# Varying a minibinder against a bacterial GNAT family acetyltransferase

The target was a bacterial GNAT family acetyltransferase.

Target sequence: MEYLETPRLILRLWKPEDIDPFHALCSDPEVMEYFPSTLSKEETIAFIERLKANQKKDGYSFMACERKDTGEFVGFVGLSYFTHPTHFSPCVEVGWRLAKKHWGHGFAPEASRAVVDYAFQSLKVSEVVAMTAVENWKSRRVMEKIGMTYNSADDFDHPKVADGHPLKRHVLYRIKPS

Starting minibinder: PGEAIRRLPGMDIDQLRRLVRVALLLLAGGGEGDVGKPPLSEAEKEVARMVVAMNDDERREFVIAALAMVVSYH

Structure prediction before any mutation:
């Protein structure tokens, strides 16, 4: 997946020009409230490089998201091959992270639904998951809006978050093709 | 640096960031005596000892791999 279009958004490969606006959102404590920490510029660059490498390896990744009406970088939306040790891995996950100035327009559900449809129709995956810290109700609401379902038996402790951290406990949402 | 990098998938974000700090300290000309500040766990000490034994090119490769794993949470 190198390009995907929705009514208002373009999902595309990462460009060098994305580094600064992506670092701005990854250093915003409101955007990063439900992540263990904000990201440095070096971590942001490493993240983009990992996403570009995953695109080459897997044929999909989290993609740069921009608005059609303004051309502005909005954040990322896409798919990832999730392999961290959990009861449900390995699997294909859908993920998103948008700059705060672009919240409130329904962009996350618009883009993530299109990405899930692509996963089923083009990649022929049998299930897509999404995960987040328990208290991240905004992201959970997006998962619900795109038709994902939750089961409390799937709750897990994220292996990359330190033991005892308030954000260690995560929820899992699932969706299968109709 | 392959052995040191192979140990990174089992580490959490905080452990990985501490090991990046160790490698960056050594790249900046810091001494081995500075490696244990702040304290490292025993698993982190083992990886840090490997990083101390690396040359600077290997340390840069290690930093790239460790940062990739820090961000793999996301």
């Amino acid at each position: 997946m190198e390009y995907l279009e929705t009514p208002r958004l373009i999902l595309r490969l990462w460009k060098p020009e994305d580094i600064d606006p992506f670092h701005a959102l990854c250093s915003d404590p409101e955007v990063m409230e439900y992540f263990p920490s904000t990201l440095s510029k070096e971590e942001t660059i490493a993240f983009i490089e990992r996403l570009k490498a995953n695109q080459k390896k897997d044929g999909y990744s989290f993609m740069a998201c921009e608005r059609k009406d303004t051309g502005e970088f909005v954040g990322f939306v896409g798919l990832s091959y999730f392999t961290h040790p959990t009861h449900f891995s390995p699997c294909v996950e859908v993920g998103w992270r948008l700059a705060k100035k672009h919240w409130g327009h329904g962009f996350a559900p618009e883009a993530s639904r299109a990405v899930v449809d692509y996963a089923f129709q083009s990649l022929k995956v049998s299930e897509v998951v999404a995960m987040t810290a328990v208290e991240n109700w905004k992201s959970r609401r997006v998962m619900e809006k795109i038709g994902m379902t939750y089961n409390s038996a799937d709750d897990f402790d994220h292996p990359k978050v330190a033991d005892g951290h308030p954000l260690k406990r995560h929820v899992l949402y699932r969706i299968k093709p109709s | 640096p392959g052995e040191a990098i192979r140990r990174l998938p089992g580490m959490d974000i905080d452990q990985l960031r501490r090991l990046v700090r160790v490698a960056l300290l050594l790249l900046a000309g810091g001494g081995e005596g500075d490696v244990g500040k702040p304290p490292l766990s025993e698993a982190e000490k083992e990886v840090a000892r490997m990083v101390v034994a690396m040359n600077d090119d290997e340390r840069r490769e290690f930093v790239i791999a460790a940062l990739a794993m820090v961000v793999s949470y996301h």

Every structure and every change in binding described here came from prediction, not from measurement.

## 1. L to Y at position 8

Mutating the binder from L to Y at position 8 had a negative predicted effect, so the starting design remained the incumbent. L8, in helix 1, only grazed target K160. The larger ring may have been hard to accommodate, but the variant could not be placed reliably on the target, leaving the cause open.

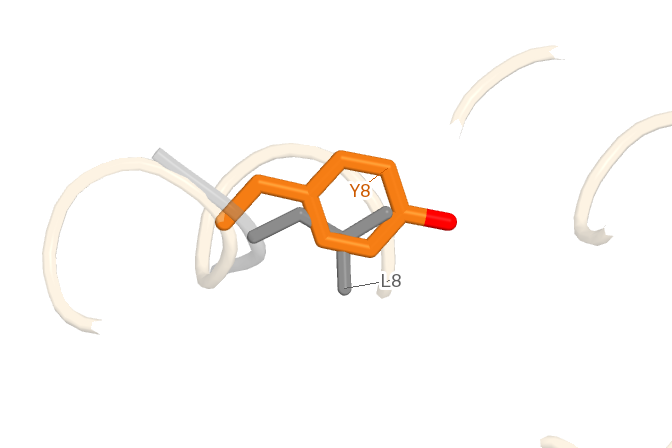
L to Y at position 8, overlaid on the earlier pose, with the old side chain gray and the new one orange; target residues, blue in other close-ups, are too distant to appear. Dashes in these pictures mark polar contacts in a single prediction; the text counts only contacts that most of the models share.

## 2. V to S at position 71

With V to S at position 71, the design was less likely to bind, by the model, and was dropped. V71, in helix 4, had rested against target E43, A46, F47 and R50. The variant had no dependable pose, plausibly because a small polar side chain could not replace that nonpolar packing.

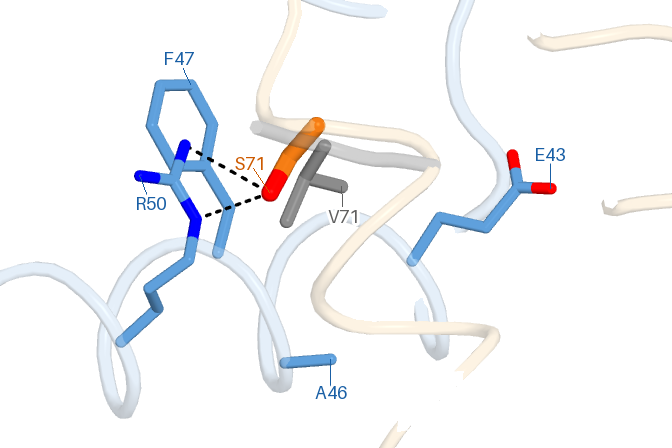
V to S at position 71, with target E43, A46, F47 and R50.

## 3. Y to E at position 73

The predicted effect of Y to E at position 73 was negative, and the incumbent stayed. Y73, in helix 4, had nestled among target F35, P36, H158, K160 and V161 and hydrogen-bonded to H170. The variant's placement was uncertain; a charged carboxylate was probably a poor substitute for a ring in this partly hydrophobic pocket.

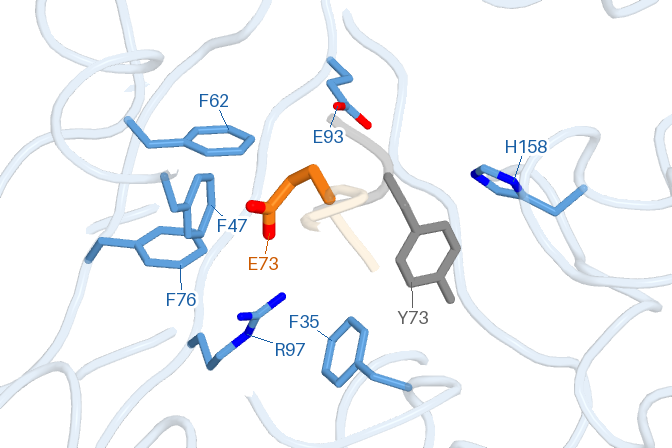
Y to E at position 73, with target residues including F35, F47, R97 and H158.

## 4. L to K at position 24

Changing L to K at position 24 had a positive predicted effect and gave a new incumbent. L24, in helix 2, had made no lasting contact, whereas K24 formed a salt bridge with target E42, the likely source of the gain. Elsewhere, binder L67 met target E42 and binder V70 met target E43, while binder D12 and I13 lost their packing against target K160.

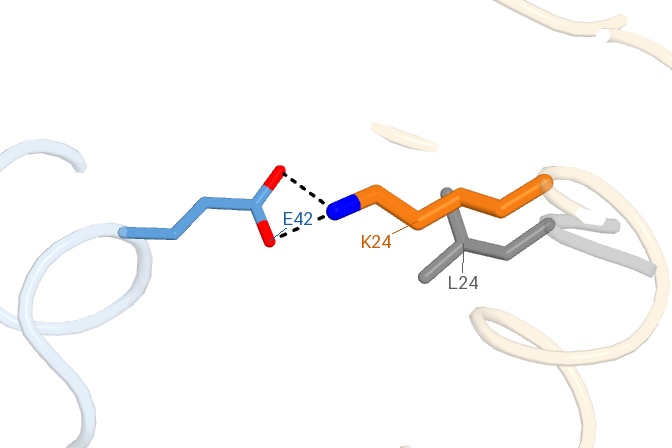
L to K at position 24, with target E42.

## 5. K to M at position 24

By the model, K to M at position 24 made binding less likely, so K24 was kept. The salt bridge to target E42 vanished and methionine found no steady partner, although binder I13 again leaned on target K160. That both leucine and methionine trailed lysine suggested that the positive charge mattered.

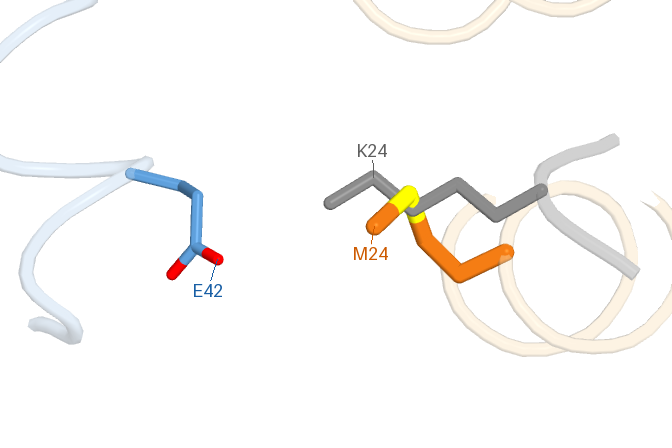
K to M at position 24, with target E42.

## 6. A to F at position 68

A to F at position 68 had a strongly positive predicted effect and was carried forward. A68, in helix 4, had scarcely reached target R50. F68 lay across A46, E49 and R50 of the target helix, and its backbone hydrogen-bonded to R50. The ring probably helped by covering exposed surface, since even charged side chains have nonpolar stems. Binder D12, I13 and M69 also gained packing against target K160, while binder V70 left target E43.

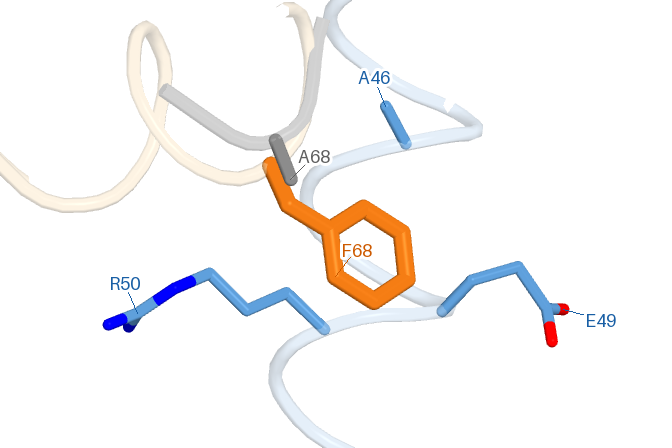
A to F at position 68, with target A46, E49 and R50.

## 7. D to E at position 14

Swapping D to E at position 14 left predicted binding about the same, and the incumbent stood. D14, in helix 2, had only brushed target A162, and E14 made no persistent contact. Lengthening a peripheral side chain while preserving its charge apparently mattered little.

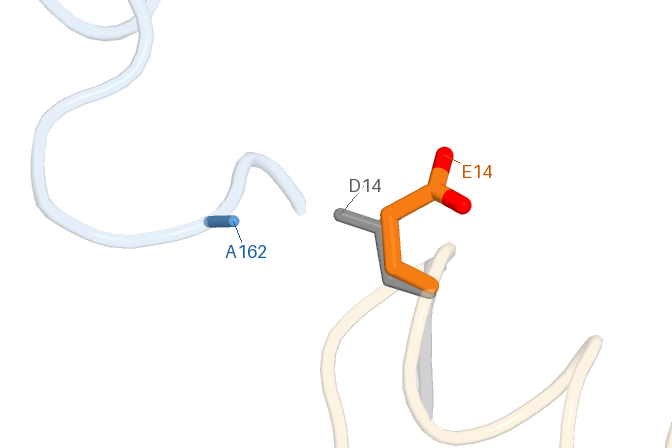
D to E at position 14, with target A162.

## 8. H to E at position 74

The mutation H to E at position 74 made the design far less likely to bind, by the model, and was discarded. H74, the binder's last residue, had touched target F35, L39, F47 and R97, hydrogen-bonding to R97. E74 formed a salt bridge with R97 but packed only against F47, so the charge pair evidently did not repay the lost hydrophobic contact. Binder I13 picked up target P36, and binder M69 lost target K160.

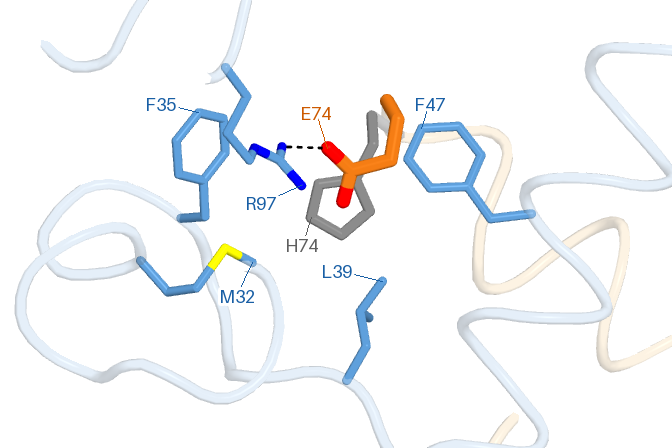
H to E at position 74, with target M32, F35, L39, F47 and R97.

## 9. H to Y at position 74

For H to Y at position 74, the predicted effect was positive, and the variant became the incumbent. Like histidine, Y74 packed against target F35, L39 and F47, but it also reached M32 and S37. It hydrogen-bonded to the side chain and backbone of S37, and now held R97 only through its own backbone. A larger ring with a polar tip seemed to suit this hydrophobic patch and its polar rim. Binder I13 gained contact with target P36, while binder R17 lost its hydrogen bond to the backbone of target T38.

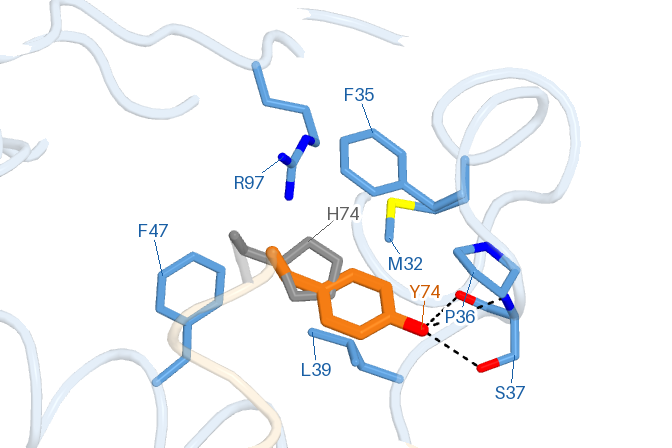
H to Y at position 74, with target residues including M32, F35, S37, L39, F47 and R97.

## 10. M to E at position 11

M to E at position 11 had a strongly negative predicted effect and was not kept. M11, in the loop between helices 1 and 2, had hydrogen-bonded through its backbone to target K160. Glutamate could in principle do likewise, yet no trustworthy pose emerged. Methionine's side chain may have helped hold the loop in shape.

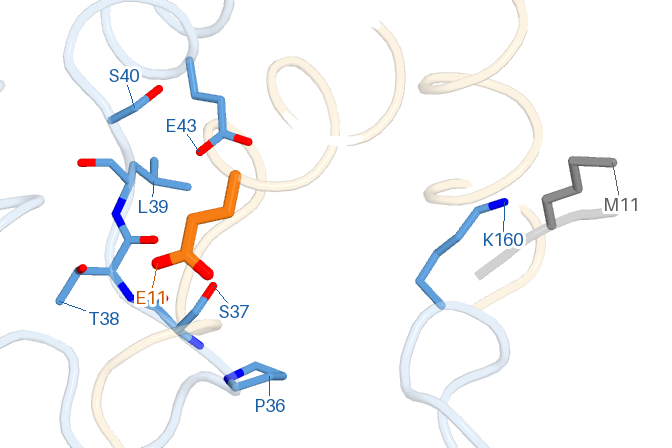
M to E at position 11, overlaid on the earlier pose, with target residues including P36, S37, E43 and K160.

## 11. F to V at position 68

After F to V at position 68, the model rated binding less likely, and F68 stayed. Valine still touched target R50 but lost the backbone hydrogen bond to it, along with the packing against A46 and E49. Like alanine, it appeared too short to span this face of the target helix.

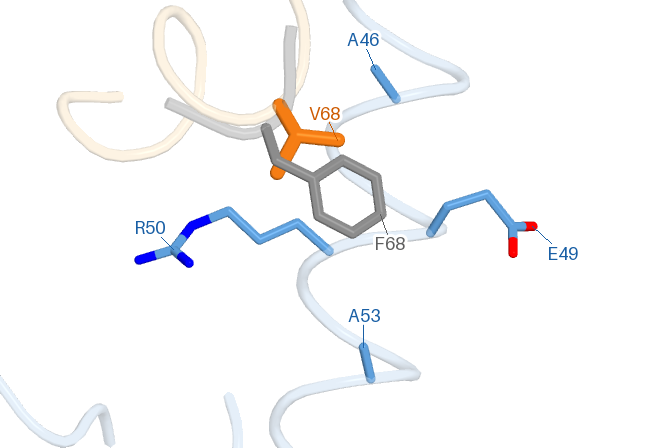
F to V at position 68, with target A46, E49, R50 and A53.

## 12. Y to F at position 73

The predicted effect of Y to F at position 73 was roughly neutral, so Y73 was retained. Phenylalanine preserved the packing against target F35, P36, H158, K160, V161 and H170, losing only the hydrogen bond to H170. Together with the glutamate trial, this implied that the ring mattered more than its hydroxyl.

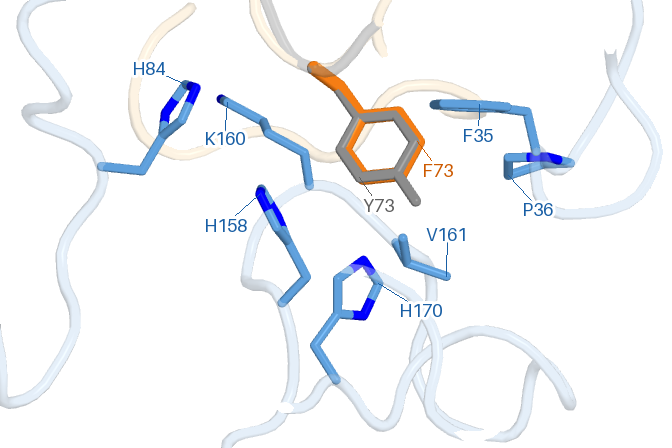
Y to F at position 73, with target residues including F35, P36, H158, K160, V161 and H170.

## 13. V to I at position 71

With V to I at position 71, binding became much less likely, by the model, and the incumbent held. V71 had fitted against target E43, F47 and R50, whereas I71 kept only F47. The binder shifted, its D12 leaving target K160 and A162 and its F68 leaving target E49. Given that serine also fell short, the site seemed to need a nonpolar side chain while offering little room for an extra carbon.

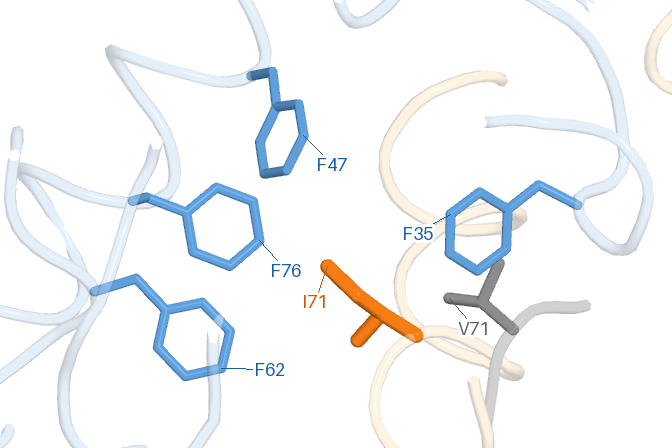
V to I at position 71, with the old binder overlaid on the new pose beside target F35, F47, F62 and F76.

## 14. M to H at position 11

Mutating M to H at position 11 had a large negative predicted effect, and M11 remained. Where the incumbent's backbone had hydrogen-bonded to target K160, the variant offered no reliable arrangement to inspect. Histidine and glutamate are both more polar than methionine, so each may have unsettled the loop, though the contacts could not confirm this.

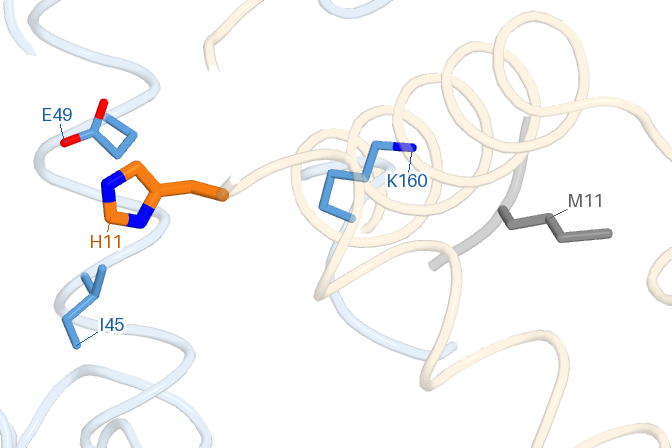
M to H at position 11, overlaid on the earlier pose, with target I45, E49 and K160.

## 15. L to F at position 16

L to F at position 16 left the design far less likely to bind, by the model, and was set aside. Both side chains, in helix 2, merely skimmed target K160, so their own contacts did not explain the drop. Binder M69 lost target K160 and binder S72 lost its hydrogen bond to target H84, while binder Y74 gained target P36. The bulkier ring may have nudged helix 4.

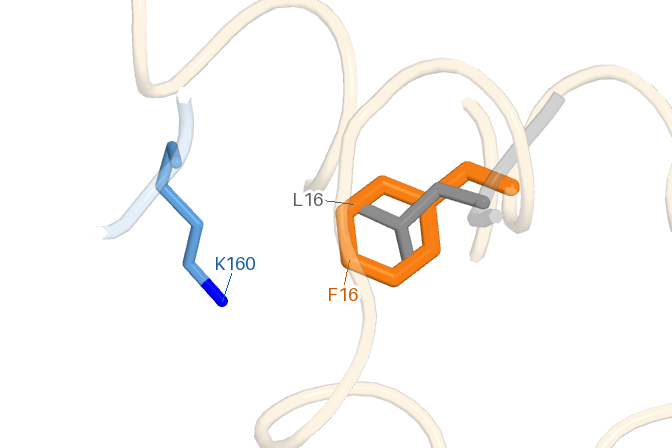
L to F at position 16, with target K160.

## 16. L to H at position 67

Predicted binding was essentially unchanged by L to H at position 67, and L67 was kept. Both residues, in helix 4, lay against target E42 and A46, suggesting that this spot tolerated either chemistry.

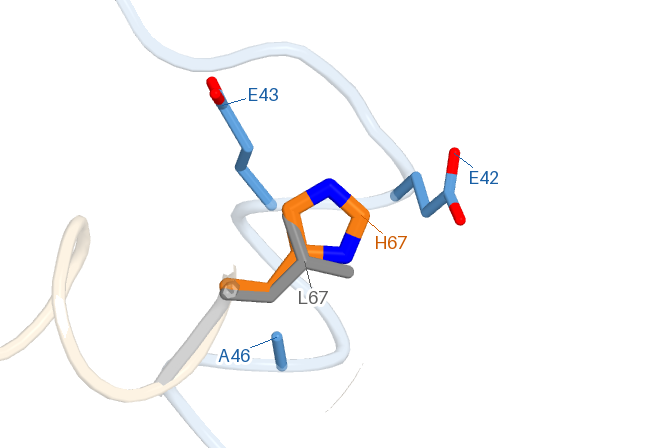
L to H at position 67, with target E42, E43 and A46.

## The final design and what the predictions favored

The best design was the incumbent from trial 9, carrying L to K at position 24, A to F at position 68 and H to Y at position 74. By the model, it was far more likely to bind than the start, and its interface was confidently predicted.

Final sequence: PGEAIRRLPGMDIDQLRRLVRVAKLLLAGGGEGDVGKPPLSEAEKEVARMVVAMNDDERREFVIAALFMVVSYY

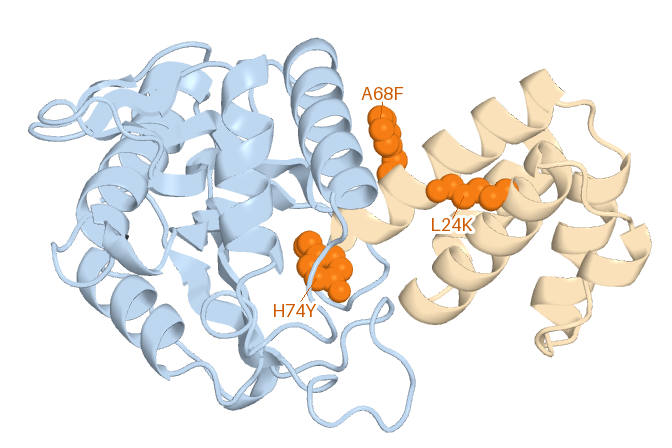
The whole final complex, with the target pale blue, the binder pale orange and the side chains that differ from the start as orange spheres.

The predictions favored a binder anchored by helix 4 and the chain end. That meant an aromatic ring at position 68 across target A46, E49 and R50, a compact valine at 71 against target F47, tyrosine or phenylalanine at 73 among target F35, P36 and H158, and tyrosine at 74 to combine hydrophobic packing with hydrogen bonds to target S37. Binder R17 and K24 supplied positive charges opposite target E43 and E42, while the binder backbone around M11 held target K160.

The predictions disfavored glutamate in place of the rings at 73 and 74, small side chains at 68, serine or isoleucine at 71, and nonpolar residues at 24. They also favored leaving L8, M11 and L16 alone, even though those side chains made little direct contact with the target.